Engineer: The target is a CoA-binding protein from Spirochaetales: MTNPAERTVVVLGASDRTDRYSNRAVKELLAHGFKTIPVHPTVKTVYGLPVVPNLDSISPGVDTLTVYVSSQHASPMKESILKLKPKRVIFNPGAENEELEKALDREGIPWMHTCSLVLLSTGRF

The starting binder is a nanobody: DVQLVESGGGLVQPGGSLRLSCAASESISNLNFIAWYRQGPGEQRELVAVIWFSDIIAYADSVKGRFTISRDNAKNMVYLLMSNLRPEDTAVYYCNRDTGGPWGQGTQVTVSS

Structure prediction before any mutation:
Amino acid sequence: MTNPAERTVVVLGASDRTDRYSNRAVKELLAHGFKTIPVHPTVKTVYGLPVVPNLDSISPGVDTLTVYVSSQHASPMKESILKLKPKRVIFNPGAENEELEKALDREGIPWMHTCSLVLLSTGRF
Amino acid sequence: DVQLVESGGGLVQPGGSLRLSCAASESISNLNFIAWYRQGPGEQRELVAVIWFSDIIAYADSVKGRFTISRDNAKNMVYLLMSNLRPEDTAVYYCNRDTGGPWGQGTQVTVSS
Repeated sequence: MTNPAERTVVVLGASDRTDRYSNRAVKELLAHGFKTIPVHPTVKTVYGLPVVPNLDSISPGVDTLTVYVSSQHASPMKESILKLKPKRVIFNPGAENEELEKALDREGIPWMHTCSLVLLSTGRF
Repeated sequence: DVQLVESGGGLVQPGGSLRLSCAASESISNLNFIAWYRQGPGEQRELVAVIWFSDIIAYADSVKGRFTISRDNAKNMVYLLMSNLRPEDTAVYYCNRDTGGPWGQGTQVTVSS
């Protein structure tokens, strides 16, 4: 696989609560050497990183968007996600979103239903 | 530890421009990010702009379209070009690579007629 330091990962719904999977995902991405951008509307910092409040301000060049928000919260972000143009999107358990998946298909952006933490721990991320 | 020093602040009229500089003591090419924050009187410090070393950039909504963050790896510099300044942009501006600290002394920007 390509060098993690050359791959930027956006974590949509990144929490500062250590008991949340999205919090662990930020920690594990950093530990694996990925450039990591946590996104959350109200969290300000996670593991010494600035938290970006929305996707609209993030310039293109993202390798992976990993989604930890429900379809109800993610569906209004459809145009922002398409403008971000990630090389792929991961829908973690509970984040499945058929409307967004169809939009990604139309734009030719690969996506998958899987757990990012499992991918990281098994070296498949 | 990479030390970061802010400079370039000053007094400017509304609508004016100012360029802030963030000088690093060592190479910045391996840092995950460098961000500009600001803190107004009696306010909490807030994110203004961030550049990741994959060249991905993000801005706070309040400055989008008016501020530009950039970097020069050869000089170990990150810049914040501030245009169309407003009184509410008045603050001490900080550049930072780790939100848990340490923080520098910052550089004061004052927008007043």

Where do they meet?

Analyst: The site is mostly target loops, from Thr45 to Val62, bordered by strand residues Thr8 and Lys35 to Ile37 and by Leu30 in a helix. The nanobody reaches it with all three CDRs and some framework. Numbering runs sequentially along each chain, without an antibody scheme. All structures and binding effects here are computed, so however believable, they remain predictions.

Engineer: Call the best design so far the template. What does W52S do to the starting one?

Analyst: Predicted binding is much weaker. Trp52 in CDR2 lies against the target's Ile37 and Val52, and with serine no reliable pose emerges. A small polar side chain probably cannot cover that hydrophobic patch. Tryptophan stays.

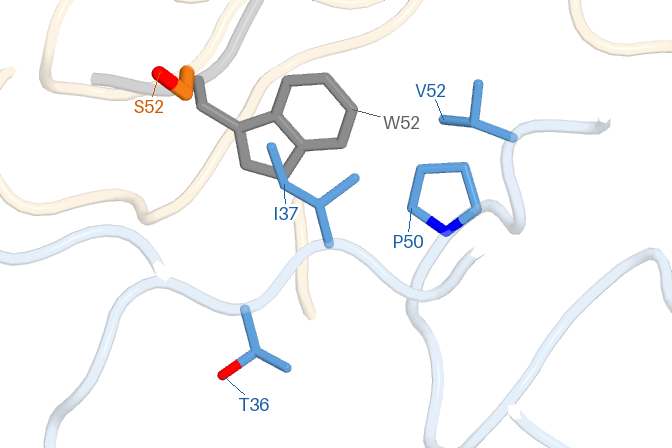
W52S, with the variant laid onto the earlier pose near target Thr36, Ile37, Pro50 and Val52; old side chains are gray, new ones orange and target residues blue. The close-ups each come from a single predicted structure, whose polar contacts are dashed; a bond that most other predictions lack is treated as absent in the text.

Engineer: And Y59K, at the end of CDR2?

Analyst: That gives stronger predicted binding and becomes the template. Tyr59 only grazes the target's Ser57, whereas Lys59 forms a main-chain hydrogen bond with it, while binder Ala58 loses its packing there. Since the bond joins two backbones, the benefit may come from how the segment sits rather than from lysine's charge.

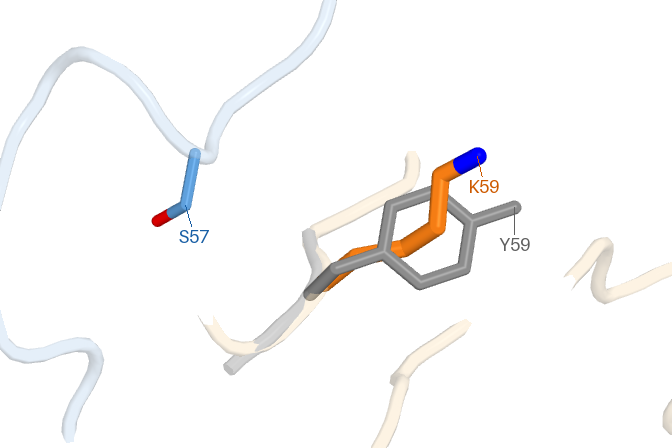
Y59K beside target Ser57.

Engineer: What about I56T, also in CDR2?

Analyst: Binding is predicted to be far weaker, so the template is unchanged. Ile56 nestles against the target's Thr8, Gly61 and Val62, and the threonine variant has no dependable pose. Threonine keeps the branched shape but is shorter and polar, which suggests that nonpolar bulk matters here.

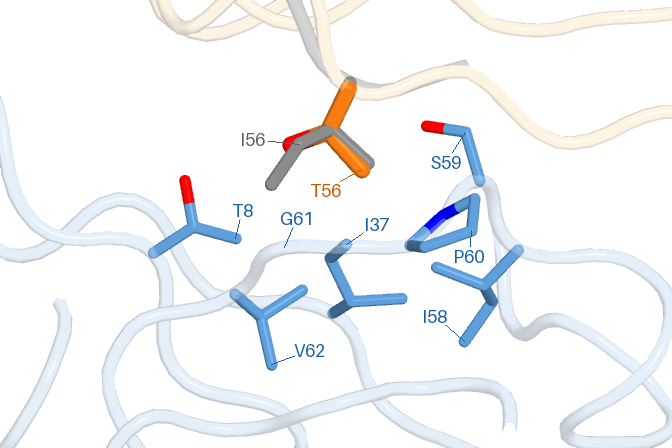
I56T among target Thr8, Ile37 and Ile58 to Val62.

Engineer: How do F33Y in CDR1 and I57T in CDR2 fare together?

Analyst: Predicted binding is stronger, and both carry forward. Tyr33 keeps phenylalanine's packing on the target's Leu49 and Pro50 and adds a hydrogen bond to the backbone of Gly48. Thr57 makes the same backbone bonds to target Ser59 as isoleucine. Binder Lys59 still bonds to target Ser57, though no longer backbone to backbone. This trial cannot assign the gain to either mutation.

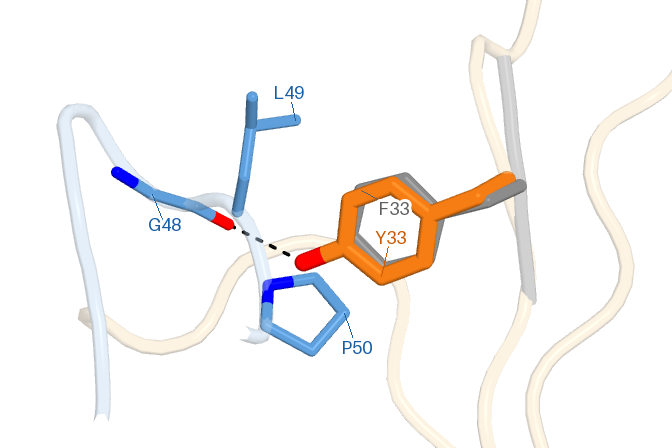
F33Y beside target Gly48, Leu49 and Pro50.

Engineer: What happens with S54R in CDR2 plus T99P in CDR3?

Analyst: The pair makes predicted binding much weaker and is dropped. Arg54 trades serine's hydrogen bond to target Thr8 for a salt bridge with Glu6. Thr99 hydrogen-bonds to the target's Thr45 and Gly48 and packs against both and Pro50. Proline, lacking a hydroxyl and a backbone NH, keeps only the Thr45 packing. Either mutation could be responsible.

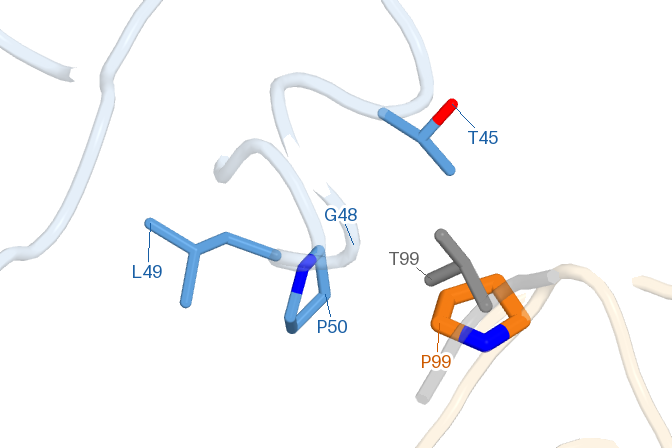
T99P near target Thr45, Gly48, Leu49 and Pro50.

Engineer: Next is V50I, at the start of CDR2.

Analyst: Predicted binding comes out far weaker, so valine stays. Both side chains rest on the target's Pro50. With isoleucine, however, binder Tyr33 loses target Leu49 and binder Thr99 loses target Thr45. The extra carbon may nudge these neighbours out of position.

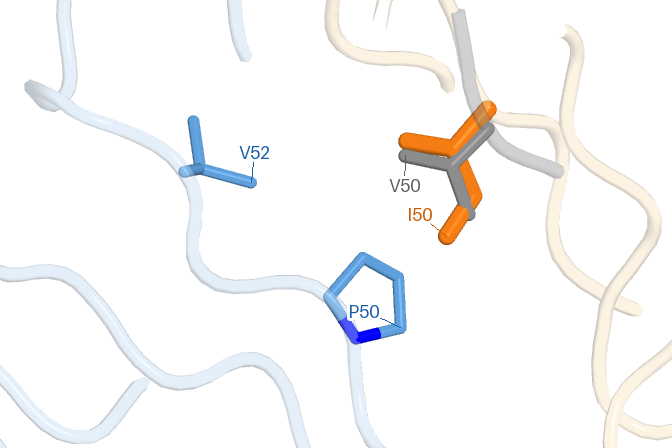
V50I beside target Pro50 and Val52.

Engineer: What does G100R do in CDR3?

Analyst: It strengthens predicted binding and joins the template. Gly100 has no lasting contact, while Arg100 packs against the target's Gly48. No salt bridge appears, so the gain may come from a long side chain covering the target loop, or from replacing a flexible glycine.

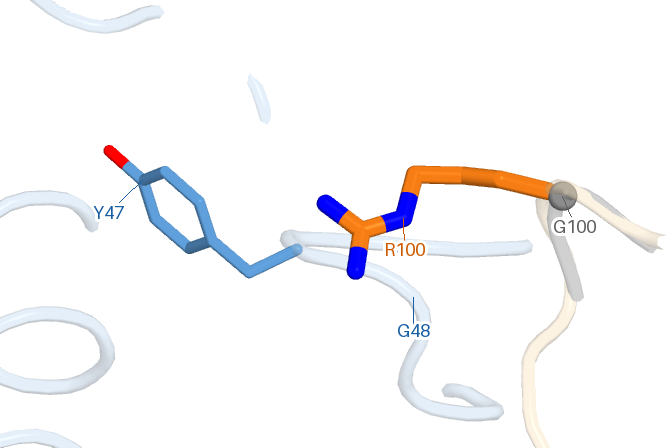
G100R near target Tyr47 and Gly48.

Engineer: And K59R together with R100V?

Analyst: Much weaker binding is predicted, and neither is kept. Arg59 preserves the backbone bond to target Ser57, but Val100 hardly reaches target Gly48. Binder Lys64 also comes close to the like-charged target Lys83, and binder Trp52 loses a hydrogen bond it makes in the template to the backbone of target Thr36. The two mutations' shares cannot be separated.

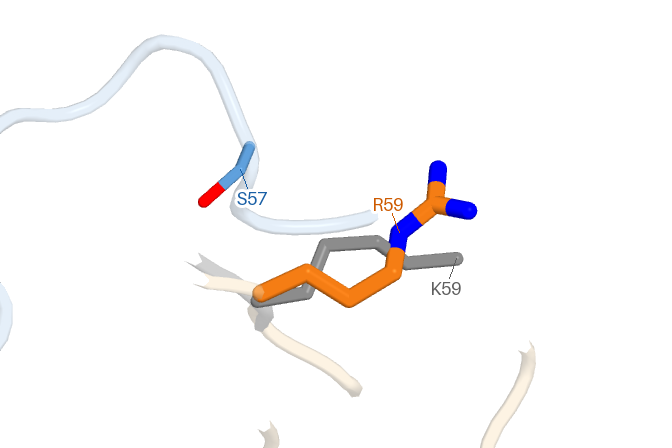
K59R beside target Ser57.

Engineer: How about S54M alone?

Analyst: Predicted binding becomes far weaker, so serine remains. Methionine loses the hydrogen bond to target Thr8 and finds no stable contact. Binder Phe53 gains packing on the target's Ala5, Glu6 and Lys35, but Trp52 loses its Thr36 bond. As with arginine, a long side chain seems a poor substitute for the small hydroxyl-bearing one.

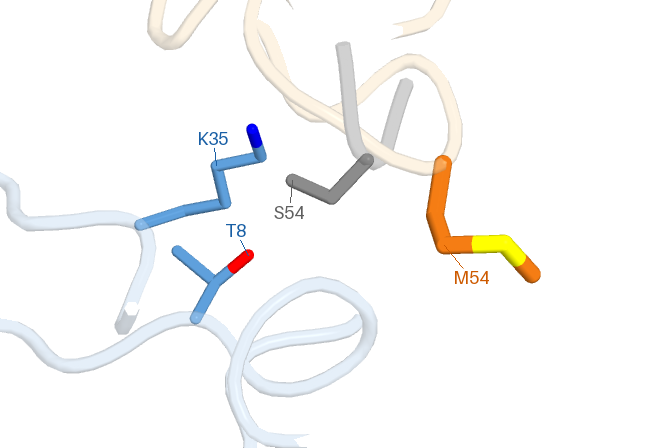
S54M near target Thr8 and Lys35.

Engineer: What comes of Y33D in CDR1?

Analyst: Predicted binding is about the same, and the template stands. Asp33 keeps target Pro50 but gives up Leu49 and the Gly48 bond, while binder Thr99 loses its Thr45 bond and Pro50 packing. In exchange, binder Leu31 bonds to target Lys35, and binder Asn32 packs on Leu30 and bonds to the Thr36 backbone. These new CDR1 contacts may offset the losses.

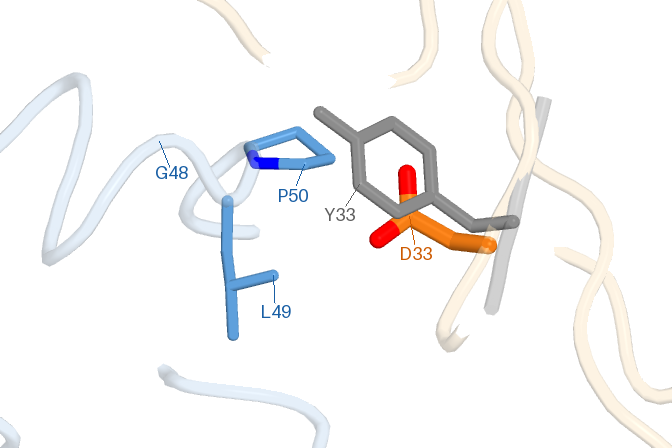
Y33D beside target Gly48, Leu49 and Pro50.

Engineer: And Y33F, restoring the original residue?

Analyst: There is essentially no change in predicted binding, and tyrosine stays. Phenylalanine packs on the target's Leu49 and Pro50 without the Gly48 bond, so the hydroxyl appears to add little. That hints that I57T contributes to the earlier paired gain, though the template now differs and the contacts offer no reason.

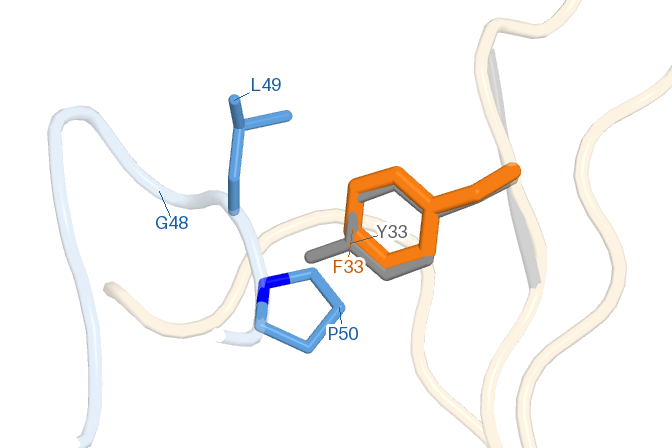
Y33F beside target Gly48, Leu49 and Pro50.

Engineer: What does I56W do in CDR2?

Analyst: It leaves predicted binding much weaker and is discarded. Tryptophan lies on the target's Val52 and Ser59 instead of Thr8, Gly61 and Val62. Binder Thr57 loses its backbone bonds to Ser59, and binder Ala58 loses target Ile58. The ring is probably too large for isoleucine's niche and displaces the adjoining backbone.

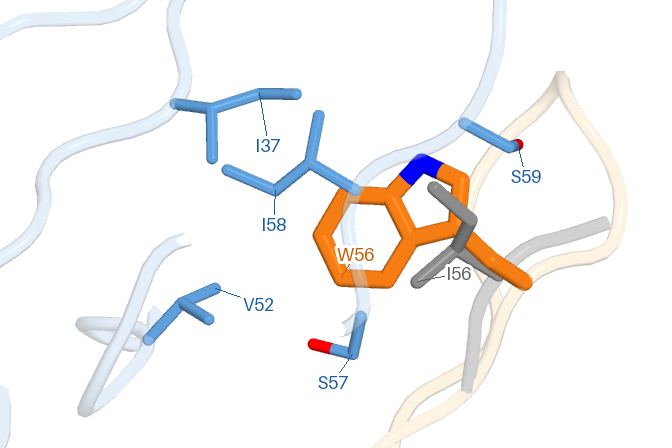
I56W, with the old binder laid onto the new pose near target Ile37, Val52, Ser57, Ile58 and Ser59.

Engineer: And T57Y, next door?

Analyst: For that mutation predicted binding is far weaker, so threonine stays. Tyr57 retains the backbone bonds to target Ser59 and even adds packing there, while binder Trp52 loses its bond to target Thr36. These contacts do not readily explain so large a drop.

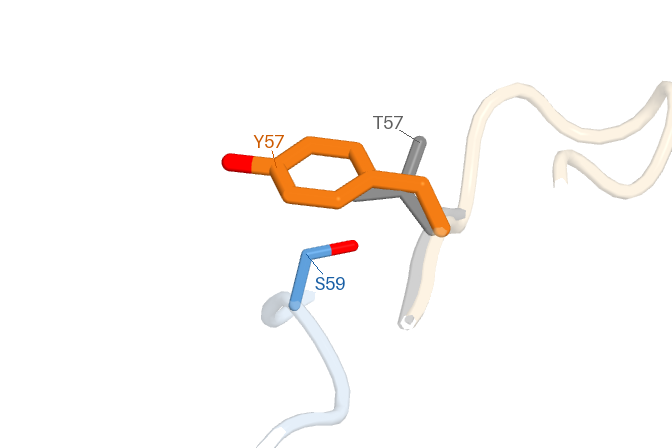
T57Y beside target Ser59.

Engineer: What about I56S?

Analyst: Predicted binding is much weaker, and isoleucine is retained. Serine bonds to the backbone of target Pro60 but abandons the packing on Thr8, Gly61 and Val62, and binder Thr99 loses its Thr45 bond. Taken with threonine and tryptophan, this suggests a need for a medium-sized hydrophobic side chain.

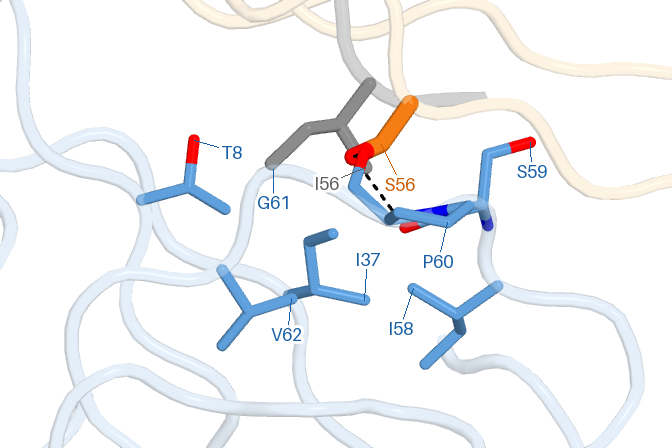
I56S among target Thr8, Ile37 and Ile58 to Val62.

Engineer: How does D98Y in CDR3 turn out?

Analyst: It is not kept, because predicted binding is far weaker. Asp98 only brushes target Gly48, and tyrosine makes no consistent contact. Neighbouring Thr99 loses its hydrogen bonds to Gly48 and Trp52 its bond to target Thr36, although binder Lys64 gains a salt bridge with target Asp56. Asp98 may help shape CDR3 so that Thr99 can bond.

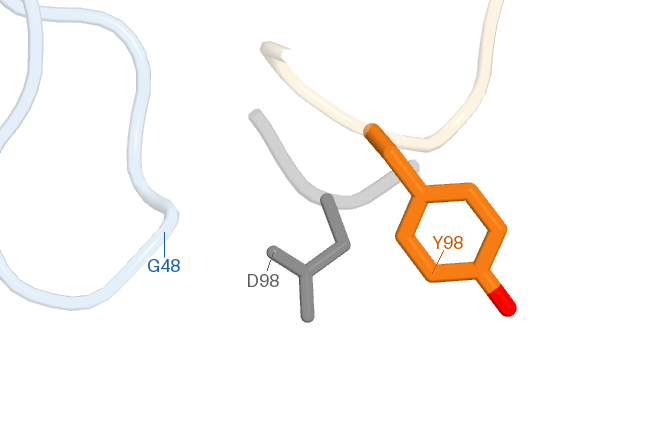
D98Y near target Gly48.

Engineer: What does W52S do on the current template?

Analyst: Predicted binding is again much weaker, so tryptophan stays. Ser52 scarcely meets target Thr8, and both the Ile37 and Val52 packing and the Thr36 bond disappear. Binder Thr99 also loses target Pro50. The accumulated mutations apparently cannot make up for the missing ring.

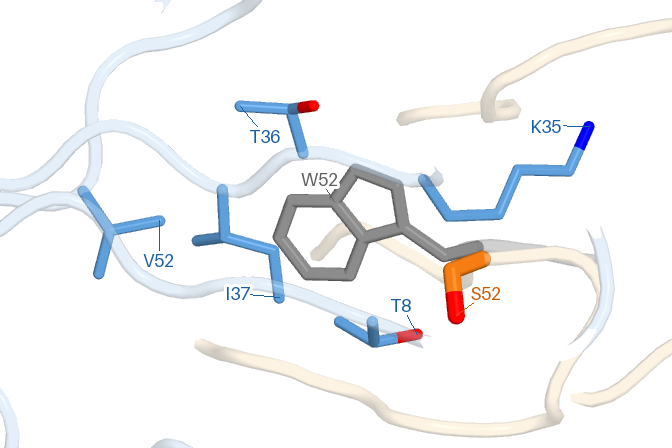
W52S near target Thr8, Lys35, Thr36, Ile37 and Val52.

Engineer: And N32W in CDR1?

Analyst: Binding is predicted to be weaker, and asparagine remains. Asn32 lightly touches the target's Leu30, Lys35, Thr36 and Leu49, whereas tryptophan packs against Leu30, Gly33, Phe34 and Lys35. The added packing brings no benefit, and the contacts do not show why.

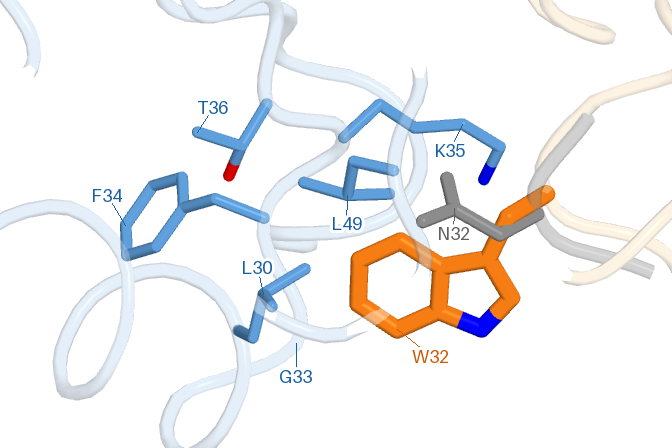
N32W near target Leu30, Gly33 to Thr36 and Leu49.

Engineer: Which design comes out best overall?

Analyst: The one carrying F33Y, I57T, Y59K and G100R: DVQLVESGGGLVQPGGSLRLSCAASESISNLNYIAWYRQGPGEQRELVAVIWFSDITAKADSVKGRFTISRDNAKNMVYLLMSNLRPEDTAVYYCNRDTRGPWGQGTQVTVSS

Its predicted binding is much stronger than the starting design's, and its interface is modelled with confidence.

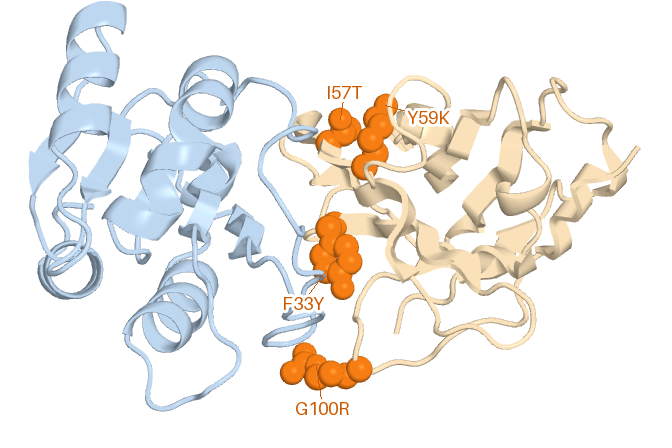
The whole final complex, with the target pale blue, the binder pale orange and the side chains that differ from the start as orange spheres.

Engineer: So what does this target want from a binder?

Analyst: The predictions favor a closely fitted CDR2. Trp52 supplies a large ring over the target's Ile37 and Val52, Ile56 a medium hydrophobic side chain against Thr8, Gly61 and Val62, and Ser54 a small hydrogen-bonding group for Thr8. Binder Thr57 and Lys59 use their backbones to hold target Ser59 and Ser57, with Ala58 packing between them.

Around the target's Thr45 to Pro50 loop, they favor the binder's compact Val50, a hydrogen-bonding Thr99 with Asp98 beside it, and the long Arg100. Binder position 33 is tolerant, with tyrosine, phenylalanine and aspartate faring alike.

They argue against shrinking binder position 52, putting small polar residues or tryptophan at 56, and adding bulk at 32, 50, 54, 57 or 98. In these models, a new contact seldom pays when it costs the packing and hydrogen bonds already in place.